# A nanobody against the Marispirochaeta ribonuclease P protein

The starting design was a 122-residue nanobody modelled against a helix and the neighbouring strands of the ribonuclease P protein component from Marispirochaeta.

Target: MRKSPTSLSRDERLRRRGDITSLFAAGKSVSGGALRLVYRSNGSDTSRLLVTLRRKFGTAVERNRARRLVKEAYRIQKSNIRSGYDIGFVVYQKSMSYTETAEAMLSLLKRAGLYEN

Starting nanobody: QVQLQESGGGLVQPGGSLTLSCAASGYTFSTYDNGWFRQAPGKENEGVAAILSDGSRTTYADSVKGRFTISRDNAKDTVYLRMNSLKPEDTAIYYCASLFIEEGGGSIYDYWGQGTQVTVSS

In silico complex, binder last:
């Protein structure tokens, strides 16, 4: 099967509980209301992404859509994002468009100093 | 009924020490990971230290590494932050939080305390 140039490999996903806890409890944070960005240098050449949701975010359909939008916005921008970070997005606002999601994400990445270009 | 209550904050001179405590009640504390967070005036909330539910791993923000120590006592449902060599930059409201992370990070469940003020000033 062919991977898209912007796809996320297994190594680009932050999934282990201890690593996620370390990100949230020892990382830096910037918030835009609709999204929160948490980030921490990870000591490797590869950035890892977590997309998660606030408590009681909504229905399974709403949750899956929100995760998909943030992951897609990240994938499109990936080549412009600094390597070597664990990066988490917490979604707070339901029913964002792709464009709203991408704009919120870009704003947060710039404020965190993670956006190159 | 879930409650986290921080204590041990106060005014201290640069170079001084404080130990913060966080007492938990109303849930199964021993199954949650824990962290300390802080928010300085005009700044974003930031993570300071993390400890896993069983105490097997600790992690620190770079700015406090070597000066701060997180620990937990699951028999007392309490988490601690020992802060040494305090600097004016450490001035903030410090919050205790319990974190439960779904496998794969799908959702994060958290409980937060009210915060305790730490002021480092000469």
């Amino acid at each position: 099967m062919r991977k898209s140039p912007t796809s996320l490999s297994r190594d680009e996903r932050l999934r282990r509980r201890g690593d996620i806890t370390s990100l949230f409890a020892a990382g830096k944070s910037v918030s835009g209301g609709a999204l929160r960005l948490v980030y921490r240098s990870n000591g490797s050449d590869t950035s890892r992404l977590l997309v998660t949701l606030r408590r009681k975010f909504g229905t399974a359909v709403e949750r899956n859509r929100a995760r998909r939008l943030v992951k897609e916005a990240y994938r499109i921008q990936k080549s412009n994002i600094r390597s070597g970070y664990d990066i988490g997005f917490v979604v707070y606002q339901k029913s964002m468009s792709y464009t709203e999601t991408a704009e919120a994400m870009l704003s947060l990445l710039k404020r965190a100093g993670l956006y190159e270009n | 009924q879930v409650q986290l209550q921080e204590s041990g904050g106060g005014l201290v001179q640069p170079g001084g020490s404080l130990t913060l405590s966080c007492a938990a009640s109303g849930y199964t504390f021993s199954t949650y990971d824990n962290g300390w967070f802080r928010q300085a005036p005009g700044k974003e909330n930031e993570g300071v230290a993390a400890i896993l539910s069983d105490g097997s791993r600790t992690t620190y923000a770079d700015s406090v590494k070597g000066r701060f120590t997180i620990s937990r006592d699951n028999a007392k449902d309490t988490v601690y932050l020992r802060m040494n060599s305090l600097k004016p930059e450490d001035t903030a409201i410090y919050y205790c939080a319990s974190l439960f992370i779904e496998e794969g990070g799908g959702s994060i469940y958290d409980y937060w305390g009210q915060g305790t003020q730490v002021t480092v000033s000469s």

Numbering is sequential along each chain, with no antibody scheme applied. All structures and binding effects here came from prediction, not measurement.

CDR1, CDR2 and the framework cradled the target's R17–A26 helix. Binder D33 and R57 formed salt bridges with target R17 and D19, F37 lay against target F24 and A25, and the backbone of residues 47–49 hydrogen-bonded to target A25 and G27. In CDR3, I101 touched the same helix, G105 and G106 made backbone hydrogen bonds to target T52, and I108 rested on target F24 and T52. Each mutant was built on the running best and compared with it.

## CDR3 and the surface facing the helix

Incorporating E103→D and D110→E was predicted to boost affinity. Position 103 had no lasting target contact with either residue. D110 had only grazed target R55, whereas E110, a methylene longer, formed a salt bridge with target R36. That extra reach is a plausible explanation, though neither edit was tested alone. Both were carried forward.

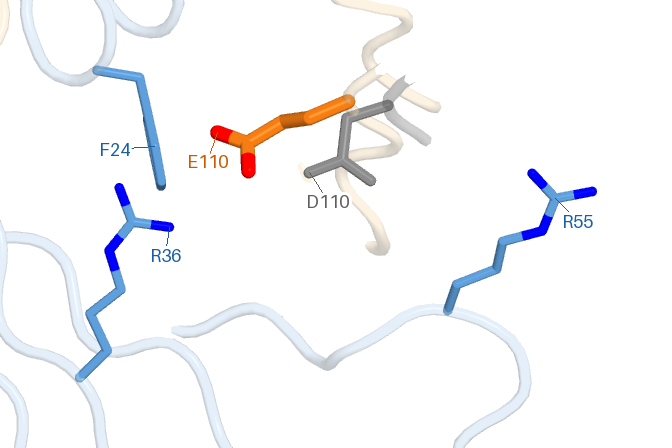
D110→E with target F24, R36 and R55, showing the old side chain in gray, the new one in orange and target residues in blue. In every panel, a dashed line is a polar contact in that particular model; the description keeps to bonds found in a majority of the models.

In silico, the T31→D plus L99→E mutant's affinity declined sharply relative to the running best. It could not be placed reliably on the target. Binder T31 had made a backbone hydrogen bond to target R17, and L99 had brushed target T21, F24 and A25. A carboxylate beside that largely nonpolar patch may be costly, but the two edits could not be separated.

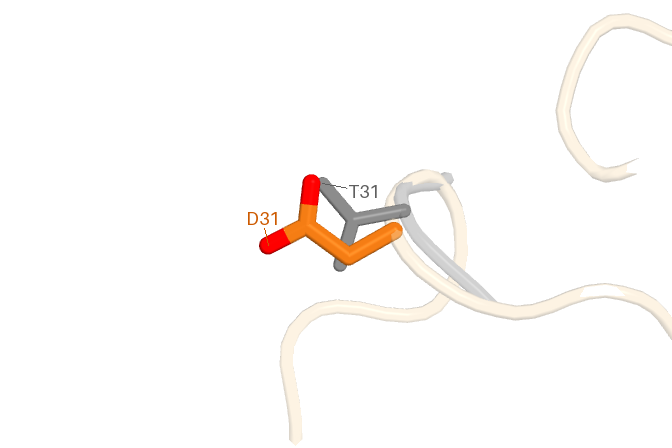
T31→D laid onto the earlier design's pose, with no target residue near enough to draw.

According to the structural model, A50→V with Y109→Q greatly decreased binding. Binder A50 had touched target T21 and A25; valine kept only A25. Q109 lay against target R55, as tyrosine had. Binder F100 and E102 picked up R55, but D33 let go of target T21 and A49 lost its backbone bond to target A25, suggesting a poorer seat on the helix.

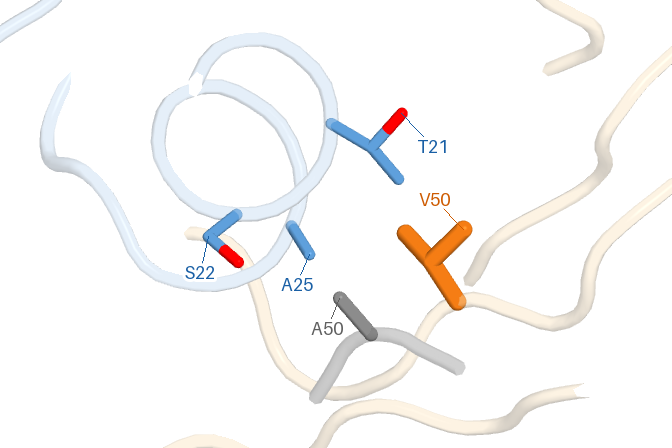
A50→V beside target T21, S22 and A25.

## CDR3 and the strand around target T52

With G106→N and I108→A, the predicted interface was much worse than that of the running best. No dependable pose emerged. Binder G106 had bonded through its backbone to target T52, while I108 covered target F24 and T52. Alanine offers far less nonpolar surface and asparagine restricts the backbone more than glycine, so either edit could have contributed.

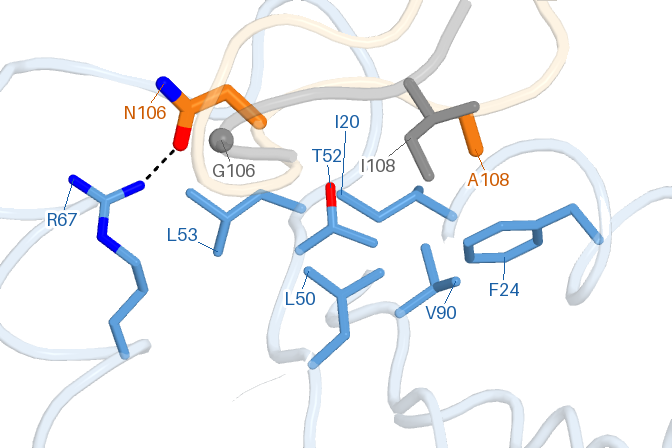
G106→N and I108→A among target I20, F24, L50, T52, L53, R67 and V90.

Incorporating G35→V and I108→L was expected to reduce affinity heavily. Binder V35 pressed against target A25, which glycine had hardly reached. L108 kept target F24, added V90, and made backbone bonds to T52, L53 and R55. However, binder G47 and A49 lost their backbone bonds to target G27 and A25, and binder R57 came close to the like-charged target R16. The local gains may have come at the framework's expense.

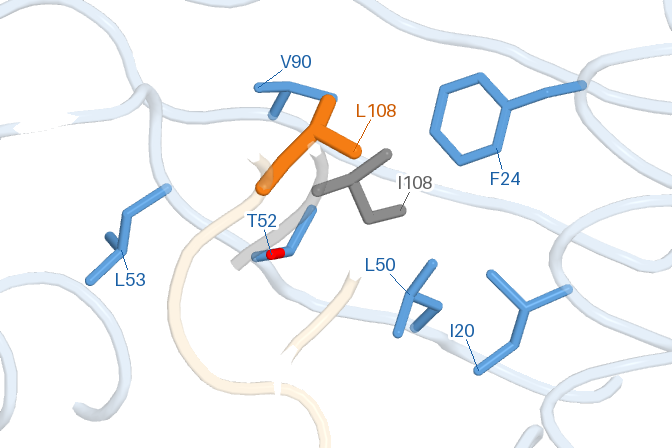
I108→L with target I20, F24, L50, T52, L53 and V90.

In silico, the F100→D mutant's affinity improved over the running best. Neither side chain at this CDR3 position held a consistent target contact, so the contacts did not explain the gain. Swapping an aromatic ring for an acid may simply suit such an arginine-rich target. D100 was carried forward.

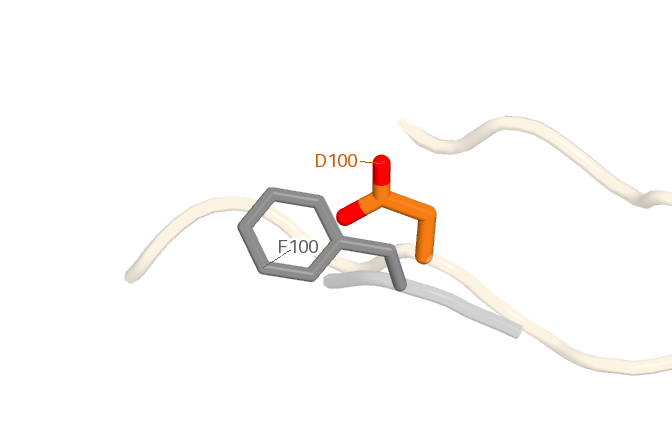
F100→D, with no target residue close enough to be shown.

According to the structural model, I108→S decreased binding severely. The mutant had no trustworthy pose, and this time a single edit was responsible. A small, polar serine presumably could not replace the binder isoleucine's hydrophobic contact with target F24 and T52.

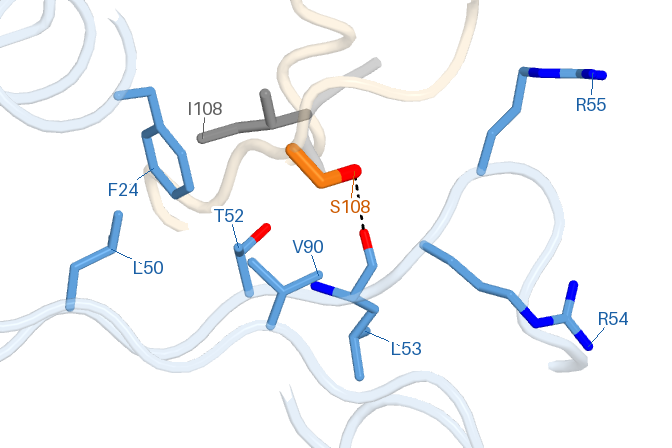
I108→S near target F24, L50, T52, L53, R54, R55 and V90.

## The CDRs along the helix and around target R55

The modelled interface for L52→Y with Y111→L fell far below that of the running best. In CDR2, L52 had rested on target T21; tyrosine instead met target G18 and hydrogen-bonded to its backbone. In CDR3, L111 could not reproduce tyrosine's hydrogen bond to target R55. The binder's R57 salt bridge to target D19 and A49 bond to target A25 also disappeared, so the cost could have arisen at either site.

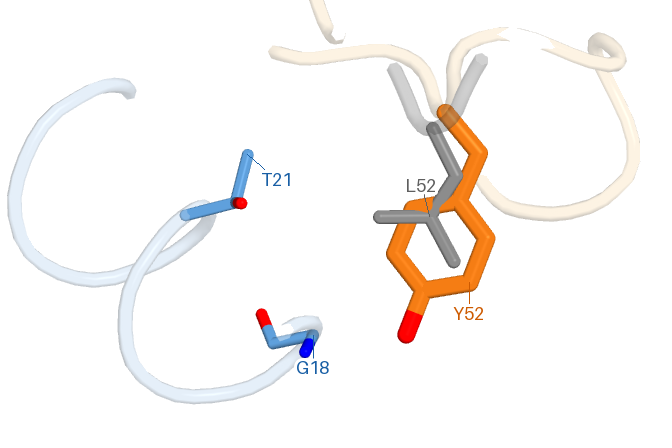
L52→Y next to target G18 and T21.

Incorporating A50→Y was predicted to leave affinity about the same. Tyrosine touched target T21 and A25, as alanine had. Binder E44 and N45 gained contacts with target Y39 and S29, while D33 lost target T21 and F37 lost target F24, perhaps an even trade. Since a ring was tolerated here, size alone could not explain the earlier valine mutant. The running best kept A50.

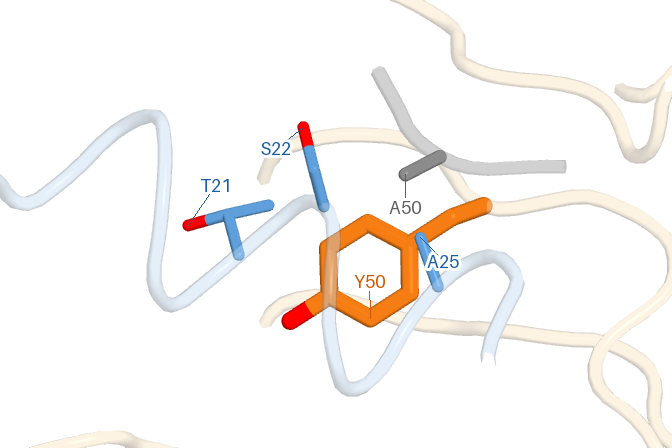
A50→Y with target T21, S22 and A25.

In silico, the D33→T plus I108→H mutant's affinity dropped steeply against the running best. The pose shifted. Binder T33 gave up aspartate's salt bridge to target R17 and hydrogen bond to target T21. H108 held target T52 and L53 but lost F24. With the binder's E44 and R57 salt bridges also gone, disturbing the helix and strand contacts together probably unseated the nanobody.

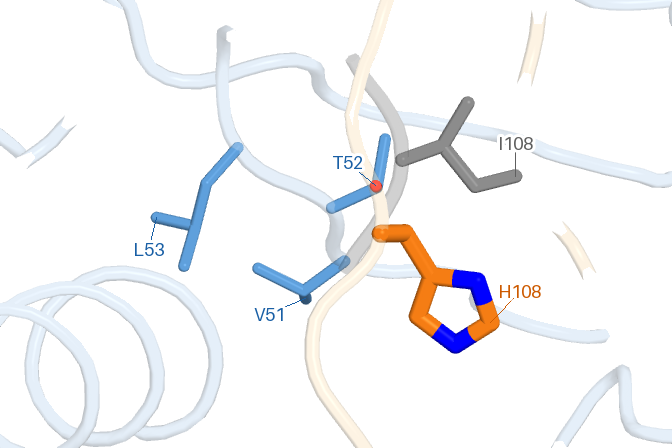
I108→H by target V51, T52 and L53, with the old binder laid onto the new pose.

According to the structural model, S107→T with Y109→F weakened binding considerably. Little changed locally: binder T107 kept the backbone bond to target T52 and added contact with target R55, against which F109 still lay. Farther away, binder A49, A50 and T59 lost contacts with target A25, T21 and A26. The local contacts did not account for so large a decline.

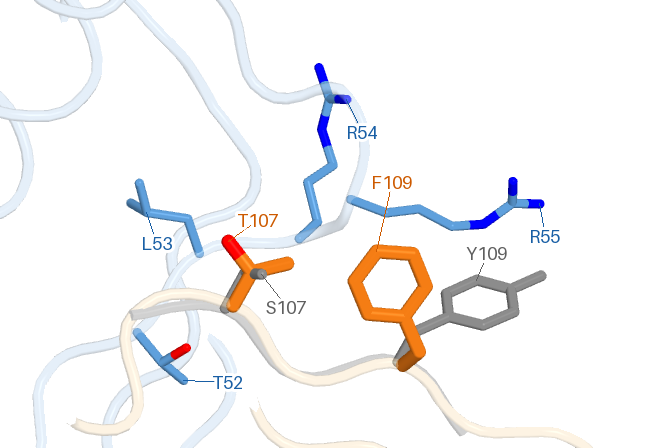
S107→T and Y109→F alongside target T52, L53, R54 and R55.

For S53→Y, the computed interface was roughly equal to that of the running best. This CDR2 serine had only skimmed target R17 in the running best. Tyrosine lay against that arginine, and binder R57 gained contact with target G18. The extra surface apparently added little, and the edit was not kept.

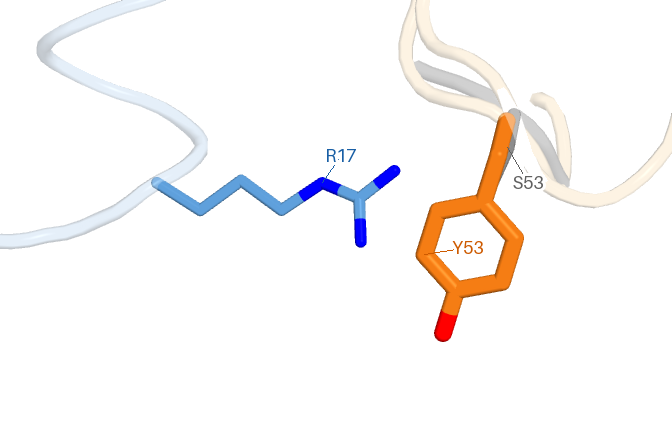
S53→Y beside target R17.

## CDR3 and CDR2 between helix and strand

Incorporating I101→L and G106→W was predicted to cut affinity drastically. The model found no convincing placement. Binder I101 had touched target I20 and T21, and the G106 backbone had bonded to target T52 and R67. Tryptophan in place of a closely fitted glycine seems the likelier culprit, though it was not isolated.

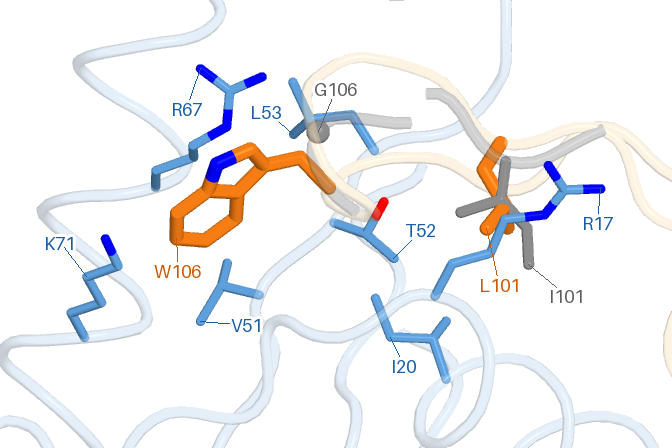
I101→L and G106→W laid onto the earlier design's pose, with target R17, I20, V51, T52, L53, R67 and K71.

In silico, the A50→G plus Y109→D mutant's affinity rose above the running best. Binder G50 lost target T21 and only grazed A25. D109 kept tyrosine's contact with target R55 and added a salt bridge and a hydrogen bond to its backbone. Binder S107 also settled against R55, while Y111 lost its bond there. Charge pairing is the natural inference, as neutral glutamine and phenylalanine had offered none, but G50 may share the credit. Both edits were carried forward.

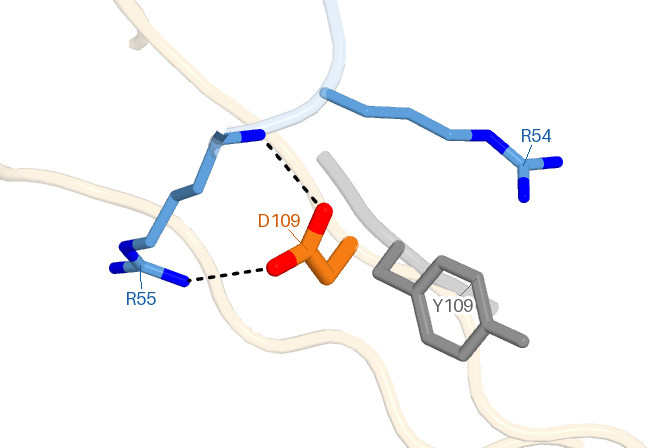
Y109→D with target R54 and R55.

According to the structural model, I101→W left binding essentially unaffected. Isoleucine had touched target R17, I20 and T21. Tryptophan gave up R17, kept I20, hydrogen-bonded to T21 and reached target F24, L50 and T52. Binder D100, which by now had a salt bridge to target R55 in the running best, lost it as E102 gained one. The changes seemed to cancel, and I101 stayed.

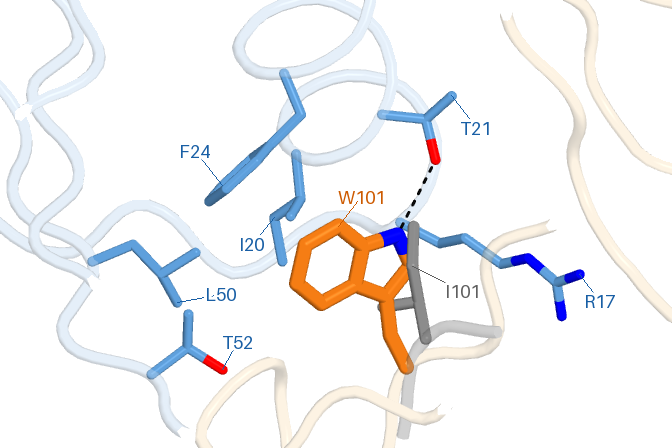
I101→W among target R17, I20, T21, F24, L50 and T52.

With D33→N and S107→G, the expected interface was far poorer than that of the running best. Binder N33 kept the hydrogen bond to target T21 but, lacking charge, lost the salt bridge to target R17. G107 bonded through its backbone to target T52 but lost serine's contacts with target R55 and R63. Binder A49 again lost target A25. As with the threonine mutant, removing the acid at 33 may have mattered, though a second edit clouded both cases.

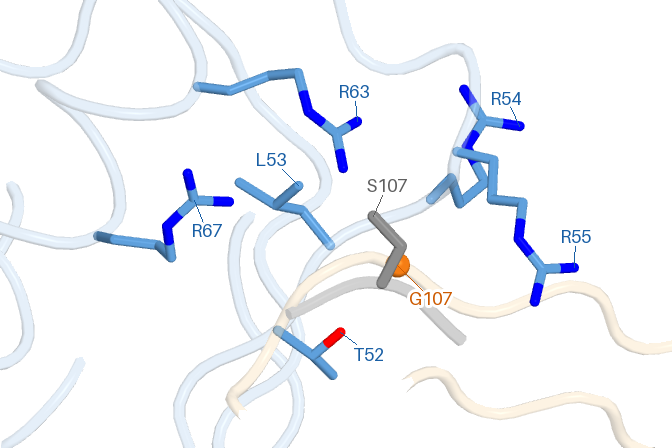
S107→G near target T52, L53, R54, R55, R63 and R67.

Incorporating T59→A and I101→T was not predicted to alter affinity appreciably. In CDR2, A59 still touched target S22 but lost the hydrogen bond to it and the contact with target A26. Binder T101 retained only target I20. These side chains appeared fairly forgiving, perhaps helped by new contacts from binder L52 and R57 to target G18 and D19. Neither edit was kept.

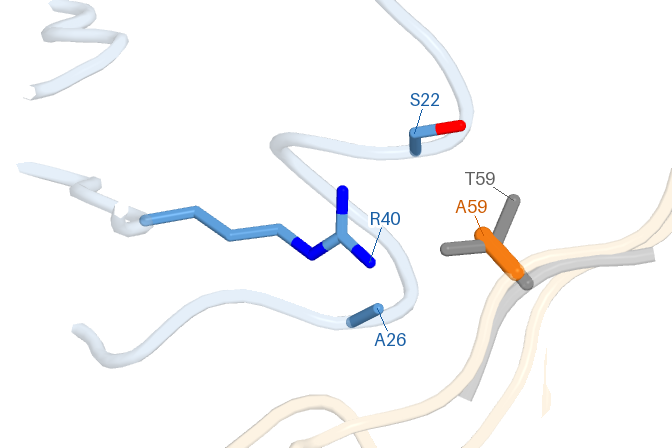
T59→A with target S22, A26 and R40.

## The whole interface

The best design overall carried A50→G, F100→D, E103→D, Y109→D and D110→E. It was predicted to bind far better than the start, with a confidently modelled interface.

Final nanobody: QVQLQESGGGLVQPGGSLTLSCAASGYTFSTYDNGWFRQAPGKENEGVAGILSDGSRTTYADSVKGRFTISRDNAKDTVYLRMNSLKPEDTAIYYCASLDIEDGGGSIDEYWGQGTQVTVSS

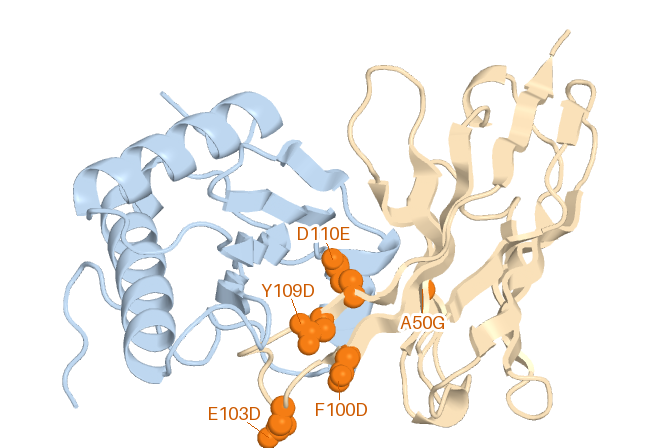
The final complex, with the target in pale blue, the binder in pale orange and side chains that differ from the start as orange spheres.

The predictions favored an acidic CDR3 facing this basic target. In the final model, binder D100 and D109 paired with target R55, and E110 with target R36. Of these edits, only F100→D was tested alone. Placement seemed to matter, since the mutant with acids at binder 31 and 99 fared very poorly.

They also favored isoleucine at binder 108, against target F24 and T52, with glycine at 106 and serine at 107 beside it. Every mutant altering one of these three was predicted to be much worse, even one with leucine at 108, although only I108→S was isolated.

On the helix, the models favored keeping binder D33 paired with target R17, R57 with target D19, F37 against target F24 and A25, and the backbone of residues 47–49 bonded to target A25 and G27. Loss of the A49 bond recurred among the poor mutants. Binder positions 50, 53, 59 and 101 tolerated some substitutions, but larger aromatics at 50, 53 and 101 brought no predicted gain. The changes to avoid appear to be a small polar residue at 108, neutralizing D33, and any that gain local contacts while loosening the framework's hold on the helix.